The target was a type II toxin-antitoxin system RelE/ParE family toxin from Pseudomonadota.

Target sequence: MKVEFHPDALAEYEDAAHYYAECQPGLEVRFIAAVEHTLQQISDAPESWRILEEDVHWHLTRVFHYAALYTIEKDYVLIIAVMH

Starting minibinder sequence: QLLEMLRRAVADVDISLEDAEDVMRDFKRDLKRLMARIPLDDPENIFPIMDLLRDFFRKVKKRYGYRVAKALLRVAIRIYQIERERIAEERAQQ

Modelled complex:
């Protein structure tokens, strides 16, 4: 299933990656890999993860403990937040 | 900037800006009470934050409908991020 980002969620994701790059070179790469893994799980099985309410779901990254909040739309998943 | 985000969020949904401001003020108050009780550096903090967001969504949905609840959820998340940054800055100054 296609994954799309709300503009604010994409900005959050980018800001988090920049934060980790400033903490330590290379740390942002591991963070991005963790988020991308979570997005792939959502893409593969969008209805399998925790429900916030109705079509709003969330799923944790395996490391870094970020939550991807998303809505299940007709033909795609909309990422509405990447939050810690 | 938070007011602009709120104005944009409610532009296409059935709630006045004034009512939306009141709703978000109430949410911010509840959020501050919760965050005063939880340590920011504990990764398990995400669970009570998600519980608060779910309760917020349900309350807004009941009063204003599903579309309003989805629109205001993003604003609630931004308020959380601002409050989290504020607390982190306070700790760095101690």
């Amino acid at each position: 299933m296609k994954v799309e980002f709300h503009p604010d969620a994409l900005a959050e994701y980018e800001d988090a990656a920049h934060y980790y790059a400033e903490c330590q070179p290379g740390l942002e790469v591991r963070f991005i890999a963790a988020v991308e893994h979570t997005l792939q799980q959502i893409s593969d099985a969008p209805e399998s993860w925790r429900i916030l309410e109705e079509d709003v779901h969330w799923h944790l990254t395996r490391v870094f403990h970020y939550a991807a909040l998303y809505t299940i739309e007709k033909d795609y998943v909309l990422i509405i937040a990447v939050m810690h | 900037q938070l007011l602009e985000m709120l104005r944009r969020a409610v532009a296409d949904v059935d709630i006045s800006l004034e009512d939306a401001e009141d709703v978000m003020r109430d949410f911010k108050r509840d959020l501050k009470r919760l965050m005063a009780r939880i340590p920011l550096d504990d990764p398990e903090n995400i669970f009570p934050i998600m519980d608060l967001l779910r309760d917020f969504f349900r309350k807004v949905k009941k009063r204003y409908g599903y579309r309003v609840a989805k629109a205001l959820l993003r604003v609630a998340i931004r308020i959380y991020q601002i409050e989290r940054e504020r607390i982190a800055e306070e700790r760095a100054q101690q």

However plausible they appear, the structures and binding effects described here were all computed rather than measured.

## Mutant 1: P43V, R54Y, R74Q

With the binder mutations P43V, R54Y and R74Q, the modelled interface deteriorated sharply, and the starting design was kept. In helix 3, P43 and R54 had rested against target H65 and L52, respectively, while R74 in helix 4 had met target H6. The mutant could not be placed reliably on the target, so there were no new contacts to show which mutation was responsible.

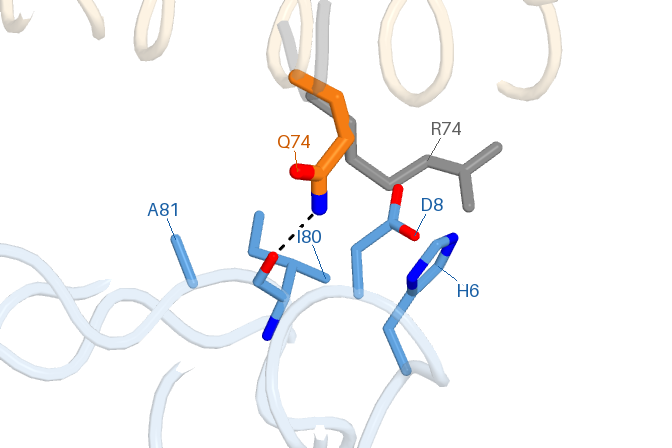
R74Q beside target H6, D8, I80 and A81, with the old side chain in gray, the new one in orange and target residues in blue. Here and below, any dashes link polar atoms that lie close in one sampled model; some don't hold up in repeat predictions, and the text doesn't count them.

## Mutant 2: F47W, L53F, Q81R

The combination of F47W, L53F and Q81R was inferior by the score and was set aside. In helix 3, W47 preserved the contacts with target R50 and W58, and F53 reached target L52 as well as M83. In helix 4, R81 exchanged a hydrogen bond to target E12 for a salt bridge to D15. The larger side chains may have shifted the fit, since binder K70 lost contact with target T71, but the contacts offered no clear explanation.

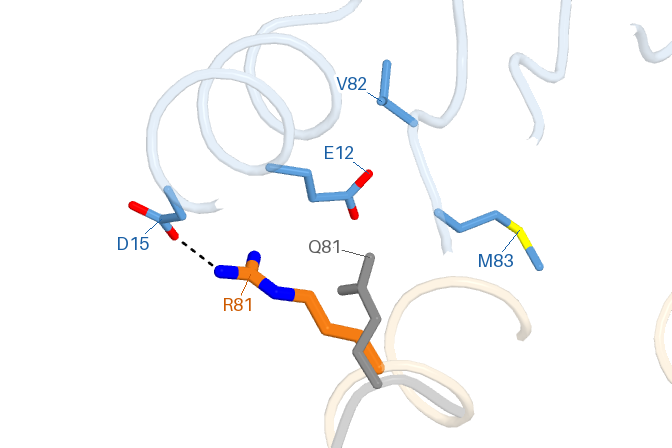
Q81R with target E12, D15, V82 and M83.

## Mutant 3: M50I, R58D

M50I and R58D, both in helix 3, were together predicted to be very harmful. M50 had lain among the hydrophobic target residues L52, W58, L69 and M83, and R58 had formed a salt bridge with target E53. No dependable complex emerged for the mutant. Branched isoleucine may fit that patch less well than flexible methionine, and aspartate would bring a negative charge toward an acidic partner.

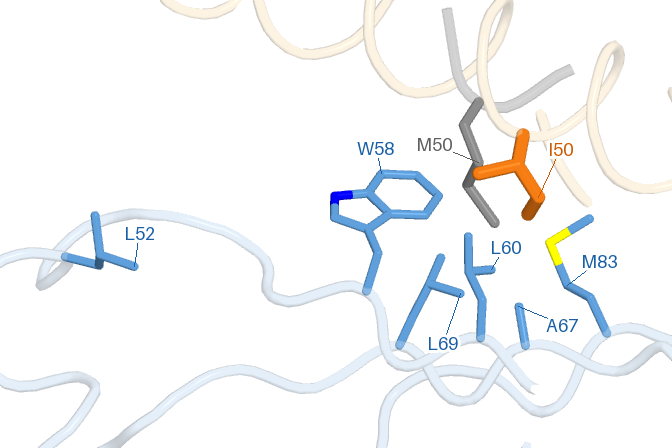
M50I among target L52, W58, L60, A67, L69 and M83.

## Mutant 4: M5V, A20G, V23I

M5V, A20G and V23I were predicted to be harmless, but brought no advantage and were not retained. M5 in helix 1 had only grazed target D8, and valine made no lasting contact. Positions 20 and 23 in helix 2 did not engage the target before or after mutation, which probably explains their tolerance.

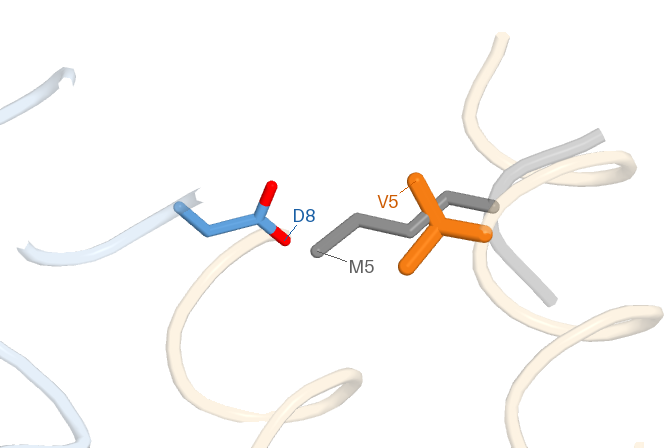
M5V and target D8.

## Mutant 5: K70D, Q81K

Introducing K70D and Q81K into helix 4 was expected to hurt binding severely. K70 had formed salt bridges with target D55 and E73, and Q81 a hydrogen bond with target E12, whereas the mutant had no trustworthy placement. Repulsion was a plausible cause, because K70D put an acid where a positive charge had joined two carboxylates.

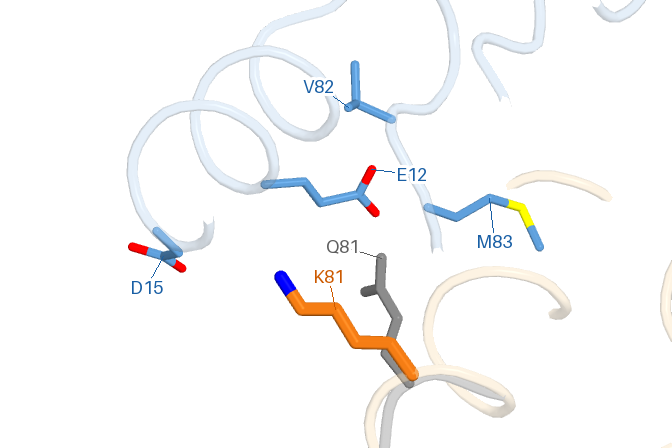
Q81K, overlaid on the earlier design's pose, with target E12, D15, V82 and M83.

## Mutant 6: M50Y, R58Y, Y80F

The mutant carrying M50Y, R58Y and Y80F was far inferior to the starting design by the score. Its binding geometry was unresolved, leaving only chemical inference. A rigid tyrosine at position 50 may have crowded the patch around target L52 and W58. Y58 could not reproduce the salt bridge to target E53, and F80 lacked the hydroxyl for a hydrogen bond to the backbone of target H84.

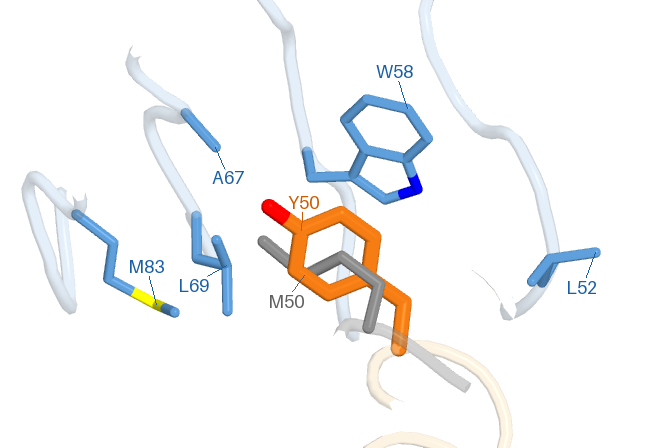
M50Y among target L52, W58, A67, L69 and M83.

## Mutant 7: R54K, R74E

Under R54K and R74E, the modelled interface deteriorated greatly. The two arginines had touched target L52 and H6, respectively, and no reliable arrangement was found without them. R54K conserved charge but changed shape and hydrogen-bonding capacity, while R74E introduced an acid near target D8. Either could have contributed.

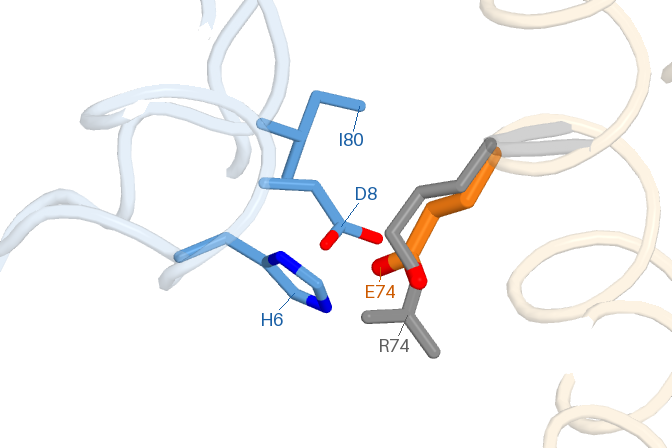
R74E, superposed on the earlier design's pose, with target H6, D8 and I80.

## Mutant 8: P43Y, K70L, Q81M

P43Y, K70L and Q81M were jointly predicted to be strongly harmful. Y43 still met target H65, and L70 still touched target T71, but the salt bridges to D55 and E73 were gone. M81 lay against target E12 and M83 without the former hydrogen bond. Nonpolar contact thus appeared to be a poor substitute for polar pairing with the target's acidic residues.

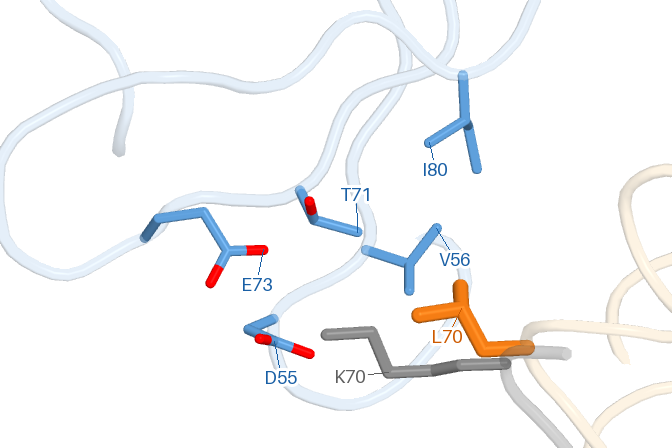
K70L with target D55, V56, T71, E73 and I80.

## Mutant 9: N45R, I77A

With N45R and I77A, the modelled interface improved, and this mutant became the best design so far. N45 in helix 3 had lacked a stable partner, whereas the longer arginine hydrogen-bonded to the backbone of target H84. In helix 4, I77 had pressed against target A81 and M83, which alanine only brushed.

Elsewhere, binder R8 gained a salt bridge to target D8, and binder I46 and L73 reached target W58 and L69, although binder P43 and M50 lost their contacts with target H65 and L69. The smaller residue may have let the helices settle differently, but its effect could not be separated from that of the arginine.

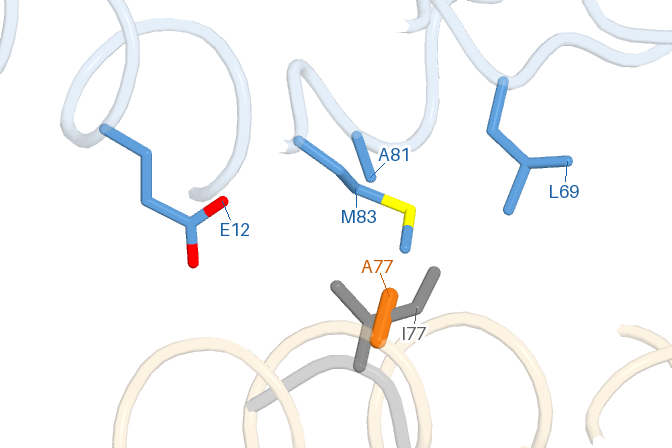
I77A with target E12, L69, A81 and M83.

## Mutant 10: R45H, R84L

R45H and R84L left the design about level by the score with mutant 9, which was kept. Histidine preserved the hydrogen bond from position 45 to the backbone of target H84, so that bond did not require arginine. Binder L84 stayed against the same target histidine without hydrogen-bonding to it, suggesting that the bond from this position was dispensable.

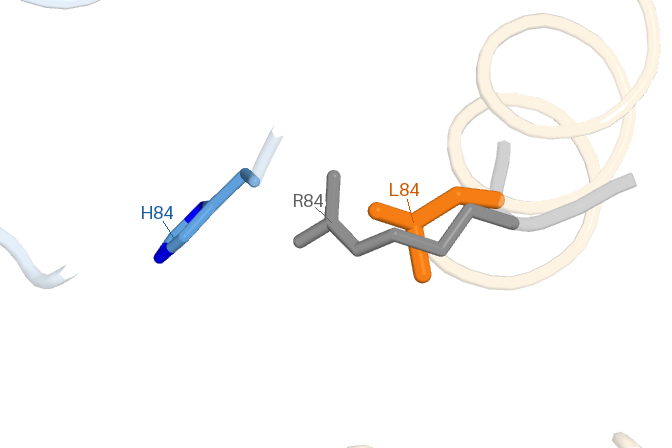
R84L in the binder beside H84 of the target.

## Mutant 11: F47Y, Y80F, R84E

F47Y, Y80F and R84E were expected neither to help nor to hurt, and were not adopted. Y47 retained contact with target W58 but not R50. F80 and E84 both remained against target H84 while losing their hydrogen bonds to its backbone. Covering this end of the target may have mattered more than those bonds. The tolerance of Y80F here also pointed toward M50Y or R58Y as the difficulty in mutant 6.

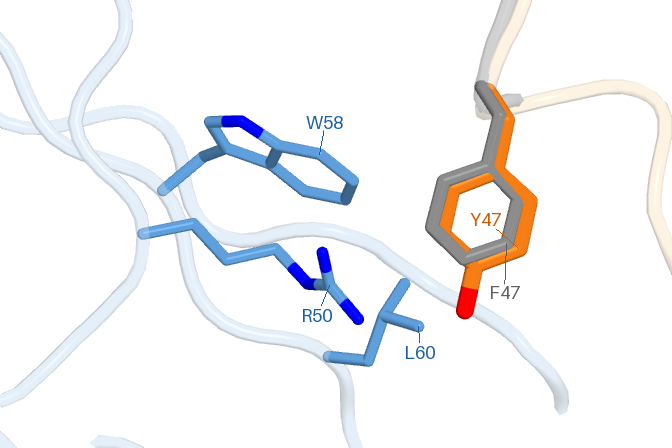
F47Y with target R50, W58 and L60.

## Mutant 12: R78Y, Q81N, R84Y

The helix 4 mutations R78Y, Q81N and R84Y were predicted to be helpful, and joined N45R and I77A in the best design so far. Y78 lay against target E12 in place of a salt bridge. N81 kept the hydrogen bond to E12 and added others to the backbone of target V82 and H84, while Y84 both touched and hydrogen-bonded to H84.

In helix 3, R45 and R54 gained hydrogen bonds to the backbone of target H65 and L52, respectively. A shorter amide flanked by aromatic rings may have seated the binder more closely, though no single mutation could be credited.

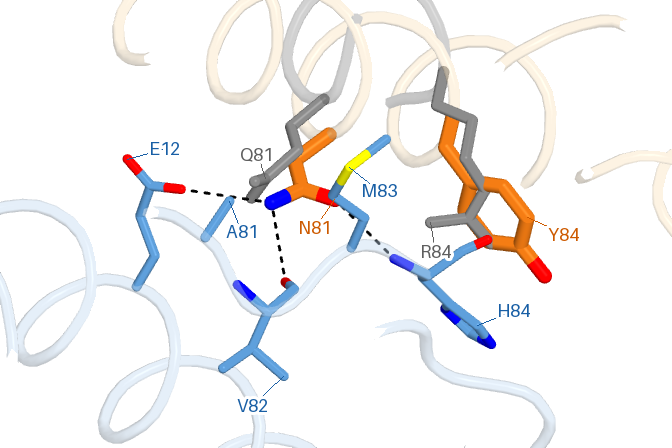
Q81N and R84Y with target E12, A81, V82, M83 and H84.

## Mutant 13: R54P, K70R

R54P with K70R gave a design far inferior by the score to mutant 12. R54 had contacted target L52 and bonded to its backbone, and K70 had paired with target D55 and E73; the mutant found no convincing position. Proline, lacking a backbone amide hydrogen, probably disturbed helix 3. K70R preserved the positive charge, although a cost from its bulkier tip could not be excluded.

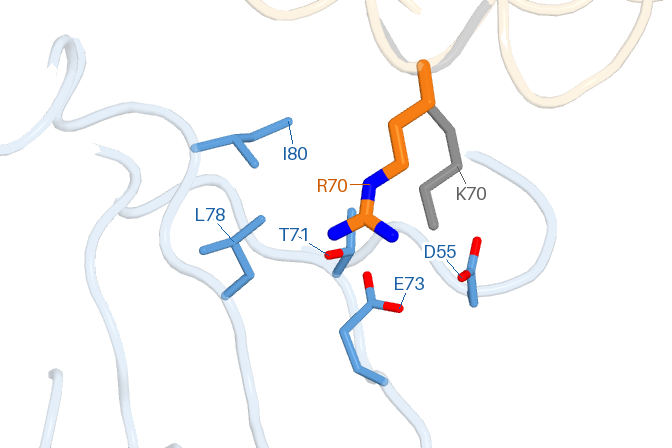
K70R, overlaid on the earlier design's pose, with target D55, T71, E73, L78 and I80.

## Mutant 14: I46Q, Y66R, R74N

Taken together, I46Q, Y66R and R74N were predicted to be harmless, and mutant 12 remained the best design so far. I46 had touched target W58 and A67, whereas glutamine met W58 and L60 and hydrogen-bonded to the backbone of H65 and H84. R66 traded a hydrogen bond to target D55 for a salt bridge to E54. N74 lost a salt bridge to target E12 but kept the contact with H6 and a bond to the I80 backbone. These gains and losses may have cancelled.

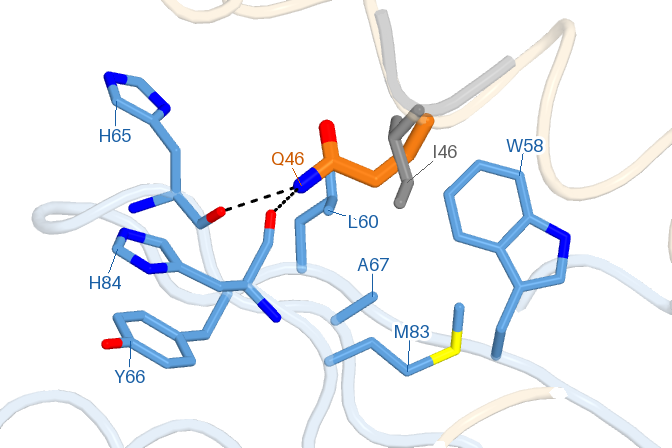
I46Q among target W58, L60, H65, A67 and H84.

## Mutant 15: R54M, K70G

The modelled interface deteriorated after R54M and K70G, and neither was retained. M54 still lay against target L52 but no longer bonded to its backbone. G70 gave up the contact with target T71 and the salt bridges to D55 and E73, and glycine may also have loosened helix 4. Consistent with that reading, binder Y66 and L73 lost close packing with target D55 and L52, respectively.

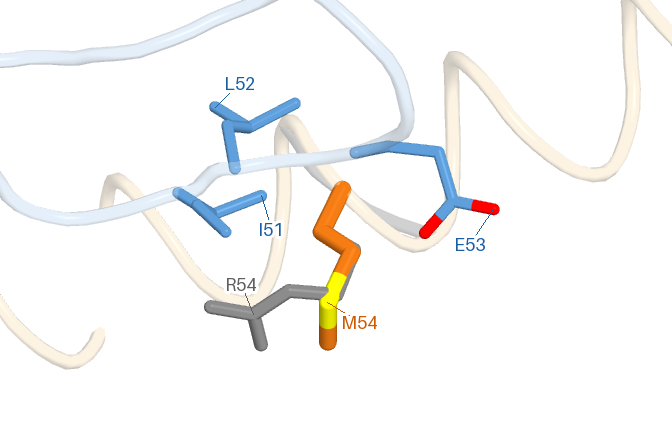
R54M with target I51, L52 and E53.

## Mutant 16: V23I, N81K

V23I and N81K made no appreciable difference by the score and were not carried forward. Position 23 again lay outside the interface. K81 touched target E12 but lost the hydrogen bonds to it and to the backbone of target V82 and H84. The contacts did not explain why this cost so little. The result cautioned against crediting N81 alone for mutant 12, and made K70D the likelier cause of the decline in mutant 5.

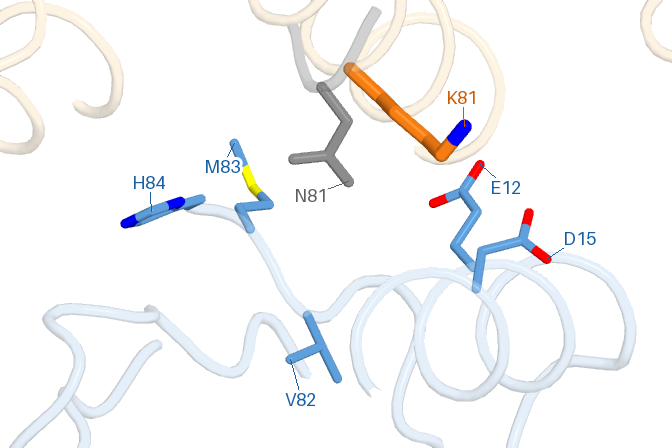
N81K with target E12, D15, V82, M83 and H84.

## Mutant 17: F47L, Y78W

F47L and Y78W were expected to leave binding about the same, and were not adopted. L47 kept the contact with target W58 and lost that with R50, as tyrosine had done. W78 rested against target E12 like the ring it replaced, although binder N81 lost its hydrogen bond to that residue. Both positions appeared to accept some variation in size.

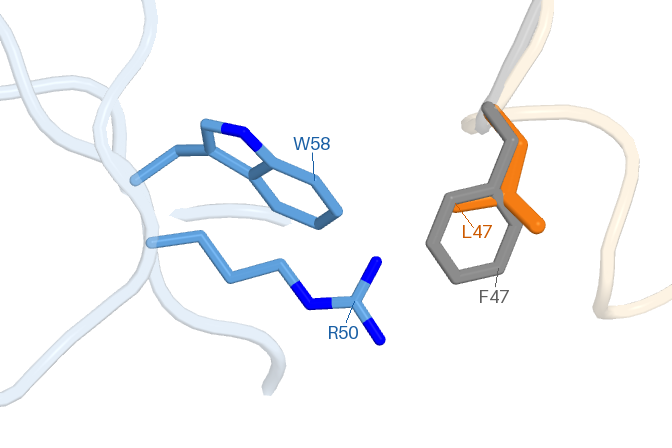
F47L with target R50 and W58.

## The resulting design

The best design overall was mutant 12, which was superior to the starting design by the score and carried N45R, I77A, R78Y, Q81N and R84Y.

Final sequence: QLLEMLRRAVADVDISLEDAEDVMRDFKRDLKRLMARIPLDDPERIFPIMDLLRDFFRKVKKRYGYRVAKALLRVAAYIYNIEYERIAEERAQQ

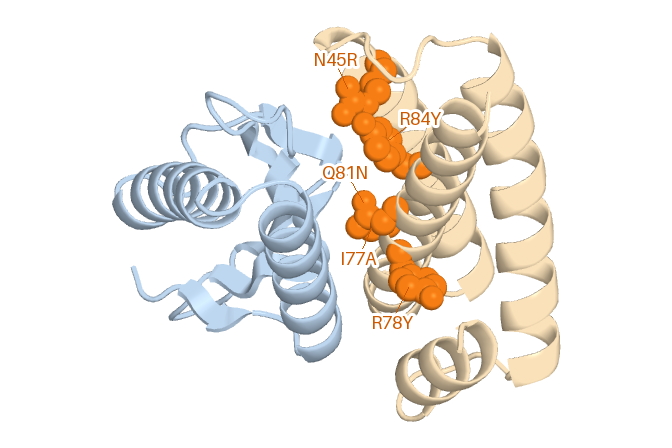
The final complex, with the target in pale blue, the binder in pale orange and the side chains that differ from the start as orange spheres.

The predictions favored a binder whose helices 3 and 4 covered the target's hydrophobic strand residues, notably L52, W58 and M83, with a nonpolar core including M50, L53 and L73. Beside this core, they favored basic residues at binder positions 58, 61 and 70, facing target E53, E54, D55 and E73. Every mutant that replaced M50, R54, R58 or K70 was inferior by the score, although none of these positions was changed alone.

The predicted gains came from a hydrogen-bond donor at binder position 45 together with a small residue at 77, and from tyrosines at 78 and 84 together with a short amide at 81. Positions 46, 47, 66, 74, 78, 80, 81 and 84 each accepted an alternative that stayed in contact with the target. By inference from the combined mutations, the changes to avoid were acidic or uncharged residues at 58 and 70, branched or aromatic replacements for M50, and substitutions for R54, particularly a helix-breaking proline.